Changing a nanobody one residue at a time against the ribonuclease VapC

The surface this nanobody covers on the bacterial ribonuclease VapC is mainly a helix and the loop that follows it. Alanines, leucines and a threonine line the helix, with acidic residues among them. No binding measurements enter this account: every structure and every outcome is a computed prediction.

Target sequence: MTVLADTSVWIDHWQRGNPRLAQLLEGSAVVIHPFVLGEIALGHVTARAEVLADLATLESPRVAEHDEVLALIERRRLWGRGIGWVDAHLLASALLDRIRLWTLDARLARVARELGAAA

Starting nanobody sequence: DVQLQASGGGSVQAGGSLRLSCVASQNIDSFKALGWYRQVPGSQRERVALIYKDKVIAAGSVEGRFTISRDNAKNSIYLQMNNLKPEDSAVYYCRATNFRAYWGQGTQVTVSS

Residues are numbered sequentially along each chain, without an antibody numbering scheme. The binder has three variable loops, CDR1, CDR2 and CDR3, held on a framework. At the start, CDR1 and CDR2 lie against the target helix, around target A49 to T57, while CDR3 reaches from target T57 to the loop residues E59 and S60. In the framework, binder R47 forms a salt bridge with target D54.

Each candidate makes one change to the reference, which is the best design so far, and is compared with it.

1. Against the reference, A101G likely loses on binding. Binder A101, in CDR3, rests against target E59 and hydrogen-bonds to it through the backbone. With glycine, the model cannot place the binder with confidence, so there are no new contacts to compare. Glycine keeps the backbone atoms but loses the methyl group and adds flexibility, which may loosen this part of the loop. Alanine stays.

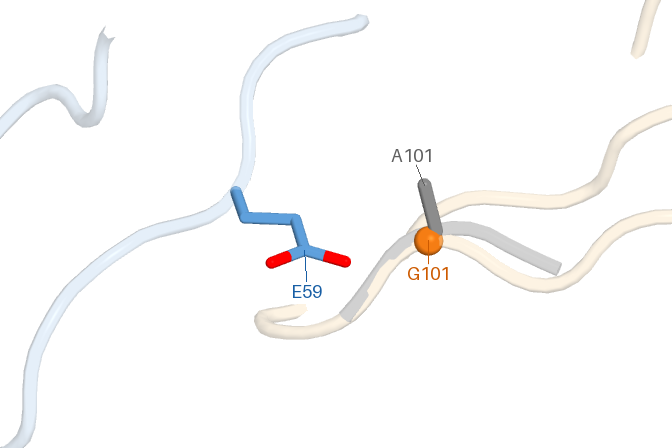
The A101G change beside target E59, with the old side chain in gray, the new one in orange and target residues in blue. Only one of the repeated predictions is pictured each time, with dashes for its possible hydrogen bonds; the text goes by what most predictions agree on, which may be fewer bonds.

2. Once L50F is introduced, the predicted interaction with the target weakens. Binder L50, in CDR2, lies against A53 and T57 of the target helix. Phenylalanine is also hydrophobic, but its ring is larger and more rigid, and the candidate has no reliable bound position. A plausible reading is that the space against the helix suits leucine's shape, and that being hydrophobic is not enough. The change is dropped.

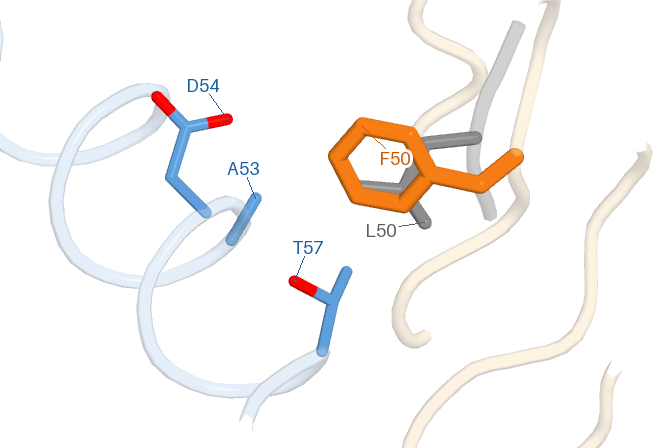
The L50F change with target A53, D54 and T57.

3. Looking at T97I, the predicted binding verdict is strongly unfavorable. Binder T97, in CDR3, touches target T57. Isoleucine branches in the same way as threonine, but replaces the hydroxyl with a larger hydrocarbon group. How this candidate would sit on the target is uncertain, so the cause could be the added bulk, the missing hydroxyl or both. The reference keeps threonine.

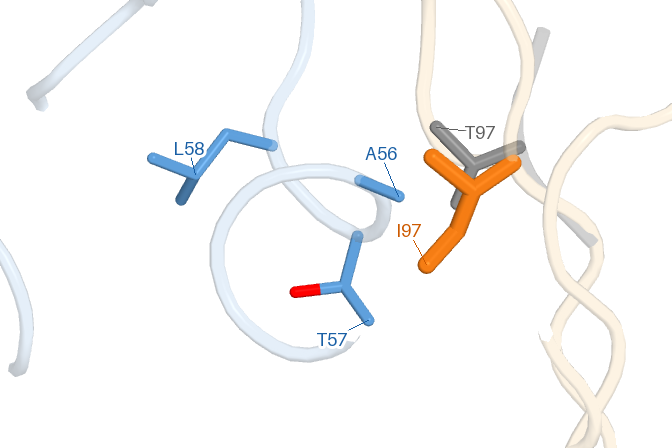
The T97I variant laid onto the earlier design's pose, with target A56, T57 and L58.

4. The K55R variant is compared with the reference, and its predicted binding is judged better. Binder position 55, in CDR2, touches target A49 whether it holds lysine or arginine, and both are positively charged. The new contact appears elsewhere, as a hydrogen bond from binder K32 to the backbone of target L58. The binder may settle a little differently, but the contacts at position 55 do not explain the gain. K55R joins the reference.

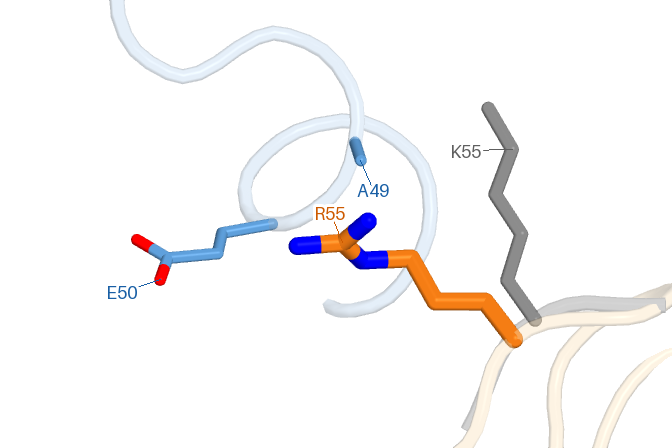
The K55R change with target A49 and E50.

5. When F99R is modeled, the complex with the target is stabilized. Binder F99, in CDR3, shares a backbone-to-backbone hydrogen bond with target S60. Arginine keeps that bond, lies along target S60, P61 and R62, and forms a salt bridge with target D97. Its long stem can follow the loop while its charged tip reaches an acid, a pairing that phenylalanine cannot make. This probably accounts for the gain, and F99R is carried forward.

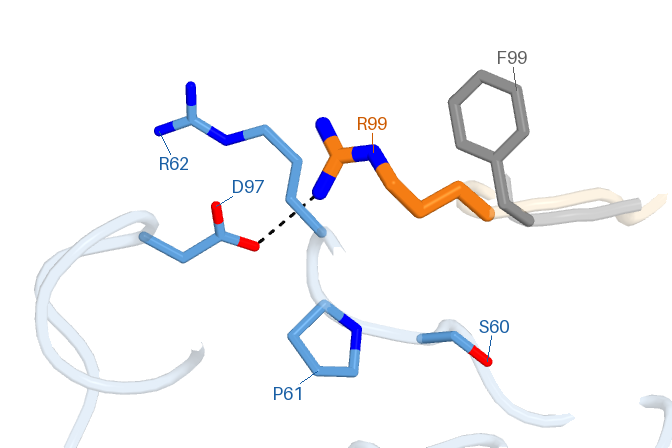
The F99R change with target S60, P61, R62 and D97.

6. Under the Y52I variant, interaction with the target is expected to be about the same. Binder Y52, in CDR2, covers target L52, A53 and A56. Isoleucine keeps the two alanines but no longer reaches the leucine, and binder L50 loses touch with target A53. A smaller hydrophobic side chain apparently covers this patch well enough. With no clear gain, the reference retains tyrosine.

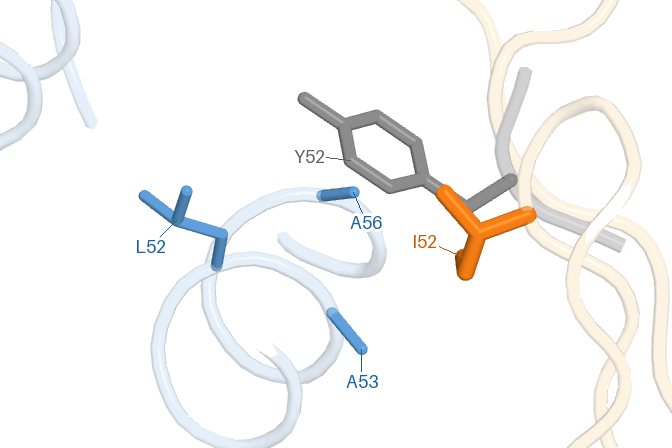
The Y52I change with target L52, A53 and A56.

7. Against the reference, R95Y likely loses on binding. Binder R95, in CDR3, hydrogen-bonds to the backbone of target T57. Tyrosine also makes such a bond and leans against that threonine, while binder I57 gains contact with target A53. However, binder A33 loses target T57, and binder K32 loses a hydrogen bond that it makes to target S60 in the current reference. The ring may preserve the local bond at its neighbors' expense. Arginine remains.

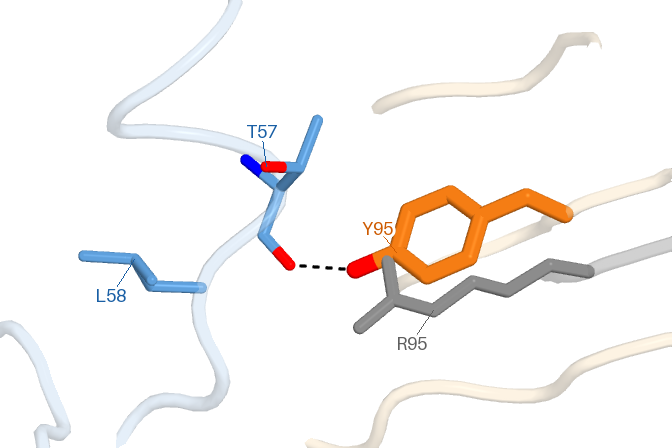
The R95Y change with target T57 and L58.

8. Once A33L is introduced, the predicted interaction weakens sharply. Binder A33, in CDR1, sits against target A56 and T57. Leucine touches both and adds target A53, and a salt bridge appears between binder R100 and target E59. Yet binder L50 parts from target T57, and binder K32 loses its bond to target S60. The larger side chain seems to wedge the surfaces apart, showing how a residue can gain contacts while the whole fit suffers. The change is discarded.

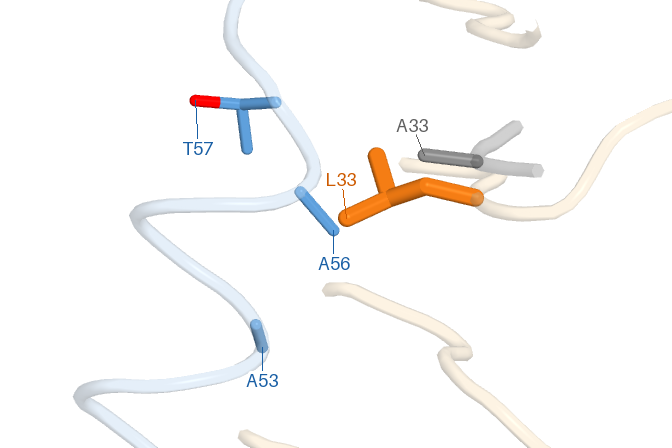
The A33L change with target A53, A56 and T57.

9. Looking at R99Q, the predicted binding verdict is unfavorable. Glutamine at binder position 99 keeps the backbone hydrogen bond to target S60. Being shorter and neutral, it gives up both the close fit along target S60, P61 and R62 and the salt bridge to target D97. Phenylalanine, arginine and glutamine all make the backbone bond, so arginine's advantage probably lies in its side chain, although reach and charge are not separated here. R99 stays.

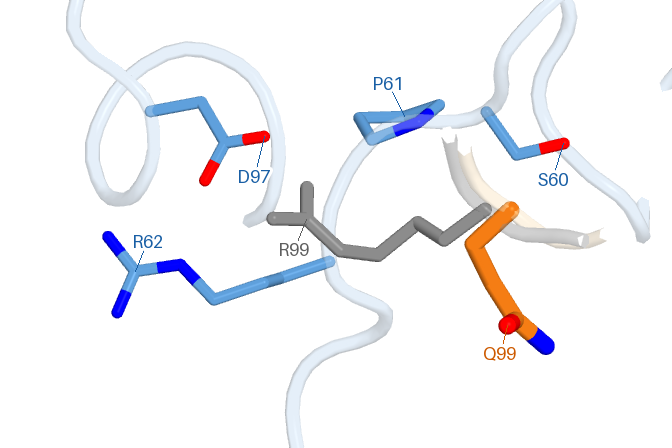
The R99Q change with target S60, P61, R62 and D97.

10. The K32S variant is weighed against the reference, and its predicted binding is judged about equivalent. Binder K32, in CDR1, lies against target A56 and hydrogen-bonds to target S60 and the backbone of target L58. Serine only grazes the alanine and makes neither bond. The contacts do not explain the tie, though lysine's bonds may barely repay the cost of immobilizing a flexible chain and stripping away its water. The reference is unchanged.

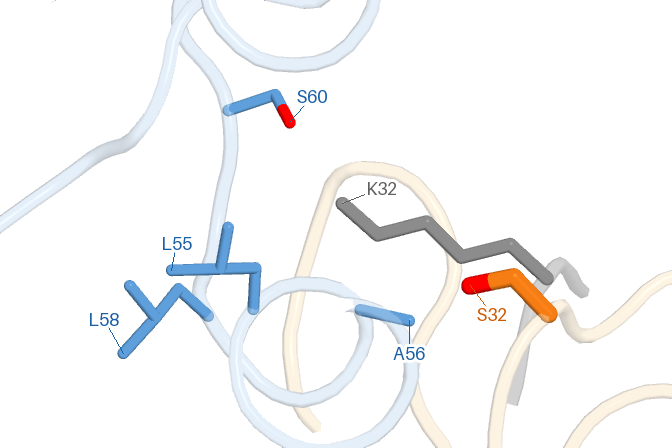
The K32S change with target L55, A56, L58 and S60.

11. When T97R is modeled, the complex is strongly destabilized. A long, charged side chain replaces the compact binder threonine that touches target T57, and no dependable arrangement of the complex emerges. Isoleucine and arginine differ greatly in chemistry, yet both are larger than threonine and both fare very poorly. Limited room is the simplest inference, though a need for the hydroxyl also fits. Threonine is kept.

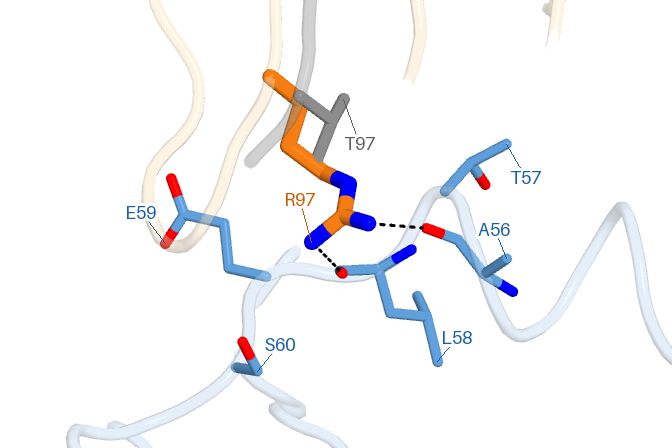
The T97R change with target A56, T57, L58, E59 and S60.

12. Under the R95D variant, interaction with the target is predicted to be heavily disfavored. Binder R95 donates a hydrogen bond to the backbone of target T57, whereas aspartate is short and normally has no side-chain donor. It also brings negative charge toward a surface bearing several acids. These are possible causes only, since the model finds no trustworthy placement. The penalty exceeds that for tyrosine, which keeps the bond, and R95 is retained.

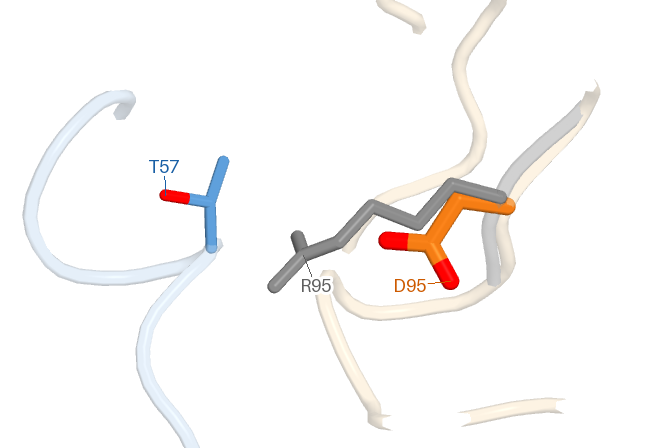
The R95D variant laid onto the earlier design's pose, with target T57.

13. Against the reference, K32R likely wins on binding. Arginine at binder position 32 preserves lysine's contact with target A56 and its hydrogen bonds to target S60 and the L58 backbone. It adds a hydrogen bond to the backbone of target A56. Its flat guanidinium group can donate in several directions at once, which suits the carbonyls exposed where a helix ends. That may be why it improves on lysine when lysine does no better than serine. K32R enters the reference.

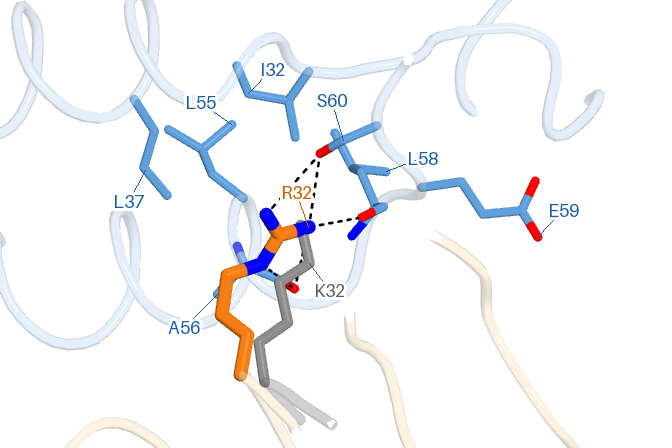
The K32R change with target I32, L37, L55, A56, L58, E59 and S60.

14. Once K53F is introduced, the predicted interaction strengthens. Binder K53, in CDR2, has no consistent contact with the target. Phenylalanine settles against target L37 and A56, and the neighboring binder Y52 gains a hydrogen bond to the backbone of target A49. The ring probably helps by covering a hydrophobic patch that lysine leaves unused, extending the interface at its edge. K53F is carried forward.

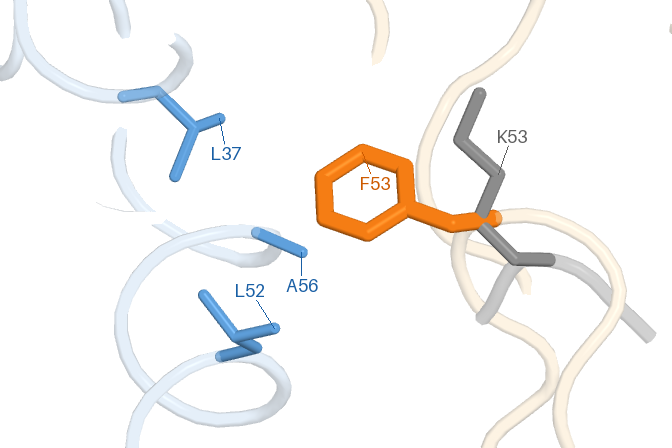
The K53F change with target L37, L52 and A56.

15. Looking at R55Q, the predicted binding verdict is roughly neutral. In the current reference, binder R55 lies near target R48, bringing two positive charges together. Glutamine removes that pairing but makes no lasting contact of its own. The repulsion may be mild, or its relief may be offset by something arginine contributes that the contacts do not show. Arginine stays in the reference.

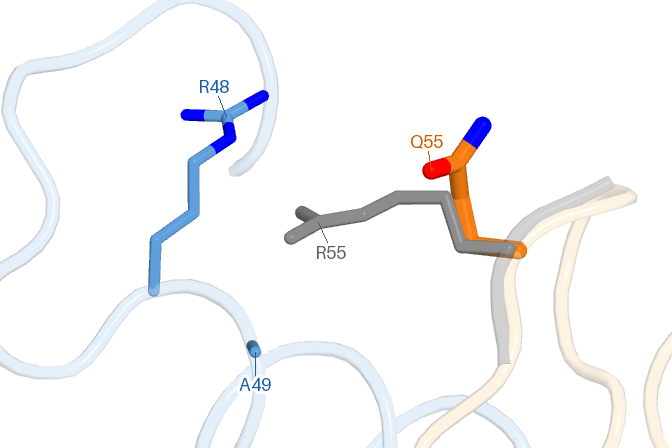
The R55Q change with target R48 and A49.

16. The L50D variant is set against the reference, and its predicted binding is judged worse. Binder L50 covers target A53 and T57, but aspartate only brushes the threonine. Binder R47 also loses a salt bridge that it has by now formed with target E50. A short, charged side chain is probably a poor match for this largely nonpolar spot. Together with the phenylalanine result, this suggests that both shape and hydrophobic character matter. Leucine remains.

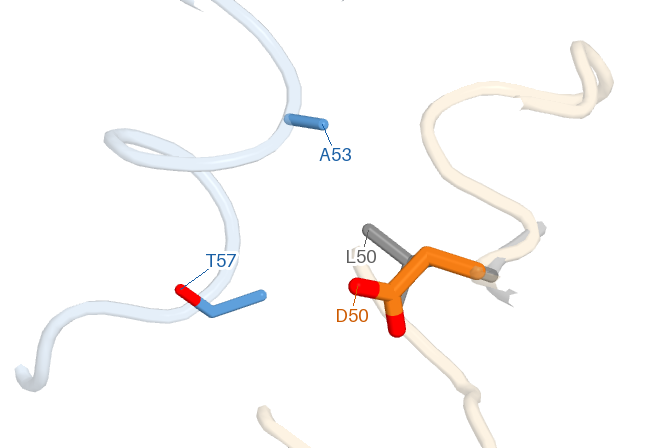
The L50D change with target A53 and T57.

17. When A33Y is modeled, the complex is destabilized. Tyrosine at binder position 33 touches target A56 and T57, as alanine does, and binder T97 gains a hydrogen bond to the target T57 backbone. CDR2 bears the losses: binder L50 leaves target T57, binder F53 leaves target A56, and binder Y52 loses its bond to target A49. As with leucine, extra bulk here appears to dislodge the neighbors. Alanine is retained.

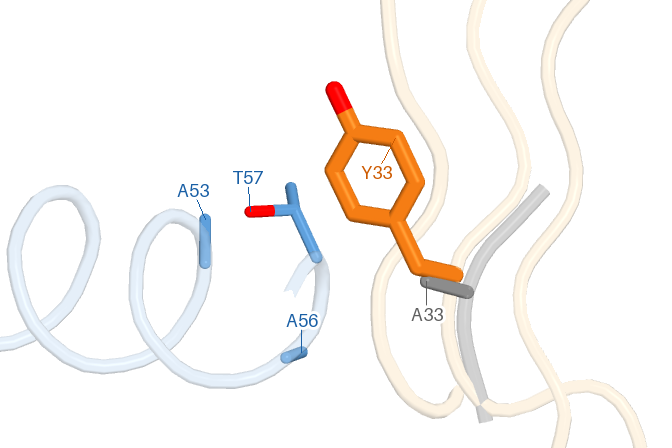
The A33Y change with target A53, A56 and T57.

18. Under the R55W variant, interaction with the target is expected to be disfavored. Tryptophan at binder position 55 removes the like-charge pairing with target R48 and lies against target A49 and L52. Binder R47 gains a close contact with target E50, and binder T97 bonds to the target T57 backbone. However, binder F53 loses both target L37 and A56, and binder Y52 loses its hydrogen bond to target A49. Since glutamine removes the charge without penalty, the bulky ring is the likelier cause. The change is dropped.

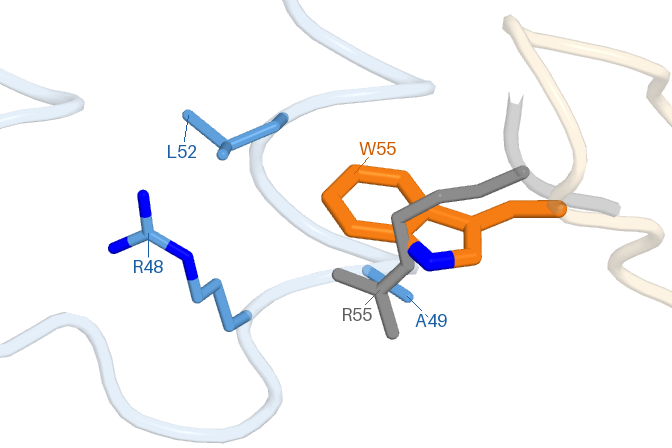
The R55W change with target R48, A49 and L52.

The best design overall carries K32R/K53F/K55R/F99R. It is predicted to bind far better than the starting nanobody, and its interface is modeled with confidence.

Final nanobody sequence: DVQLQASGGGSVQAGGSLRLSCVASQNIDSFRALGWYRQVPGSQRERVALIYFDRVIAAGSVEGRFTISRDNAKNSIYLQMNNLKPEDSAVYYCRATNRRAYWGQGTQVTVSS

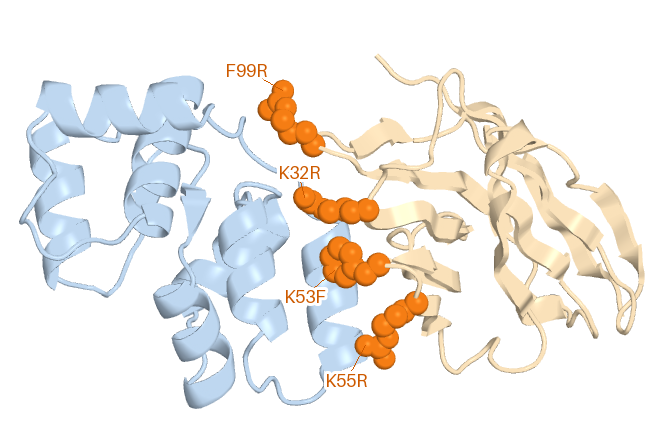
The whole final complex, with the target in pale blue, the binder in pale orange and the side chains that differ from the start as orange spheres.

For this target, the predictions favor a close-fitting center around target A53, A56 and T57. The binder does best with a small alanine at 33, a compact threonine at 97 and a leucine at 50. Binder R95 supplies a hydrogen bond to the target backbone, and binder A101 holds against target E59 better than glycine appears to.

Around that center, the predictions favor side chains that reach a suitable partner. Arginine at binder position 32 bonds to the end of the target helix, arginine at 99 follows the loop to target D97, and phenylalanine at 53 covers target L37 and A56. In the final model, binder R47 also pairs with target E50 and D54, and binder R100 with target E59, although neither position is varied. There is some freedom at binder position 52, where isoleucine matches tyrosine, and at 55, where glutamine matches arginine.

The predictions argue against larger side chains at binder positions 33 and 97, aromatic rings at 50, 55 and 95, and aspartate at 50 or 95. Above all, they favor new contacts that leave the neighboring residues seated on the target.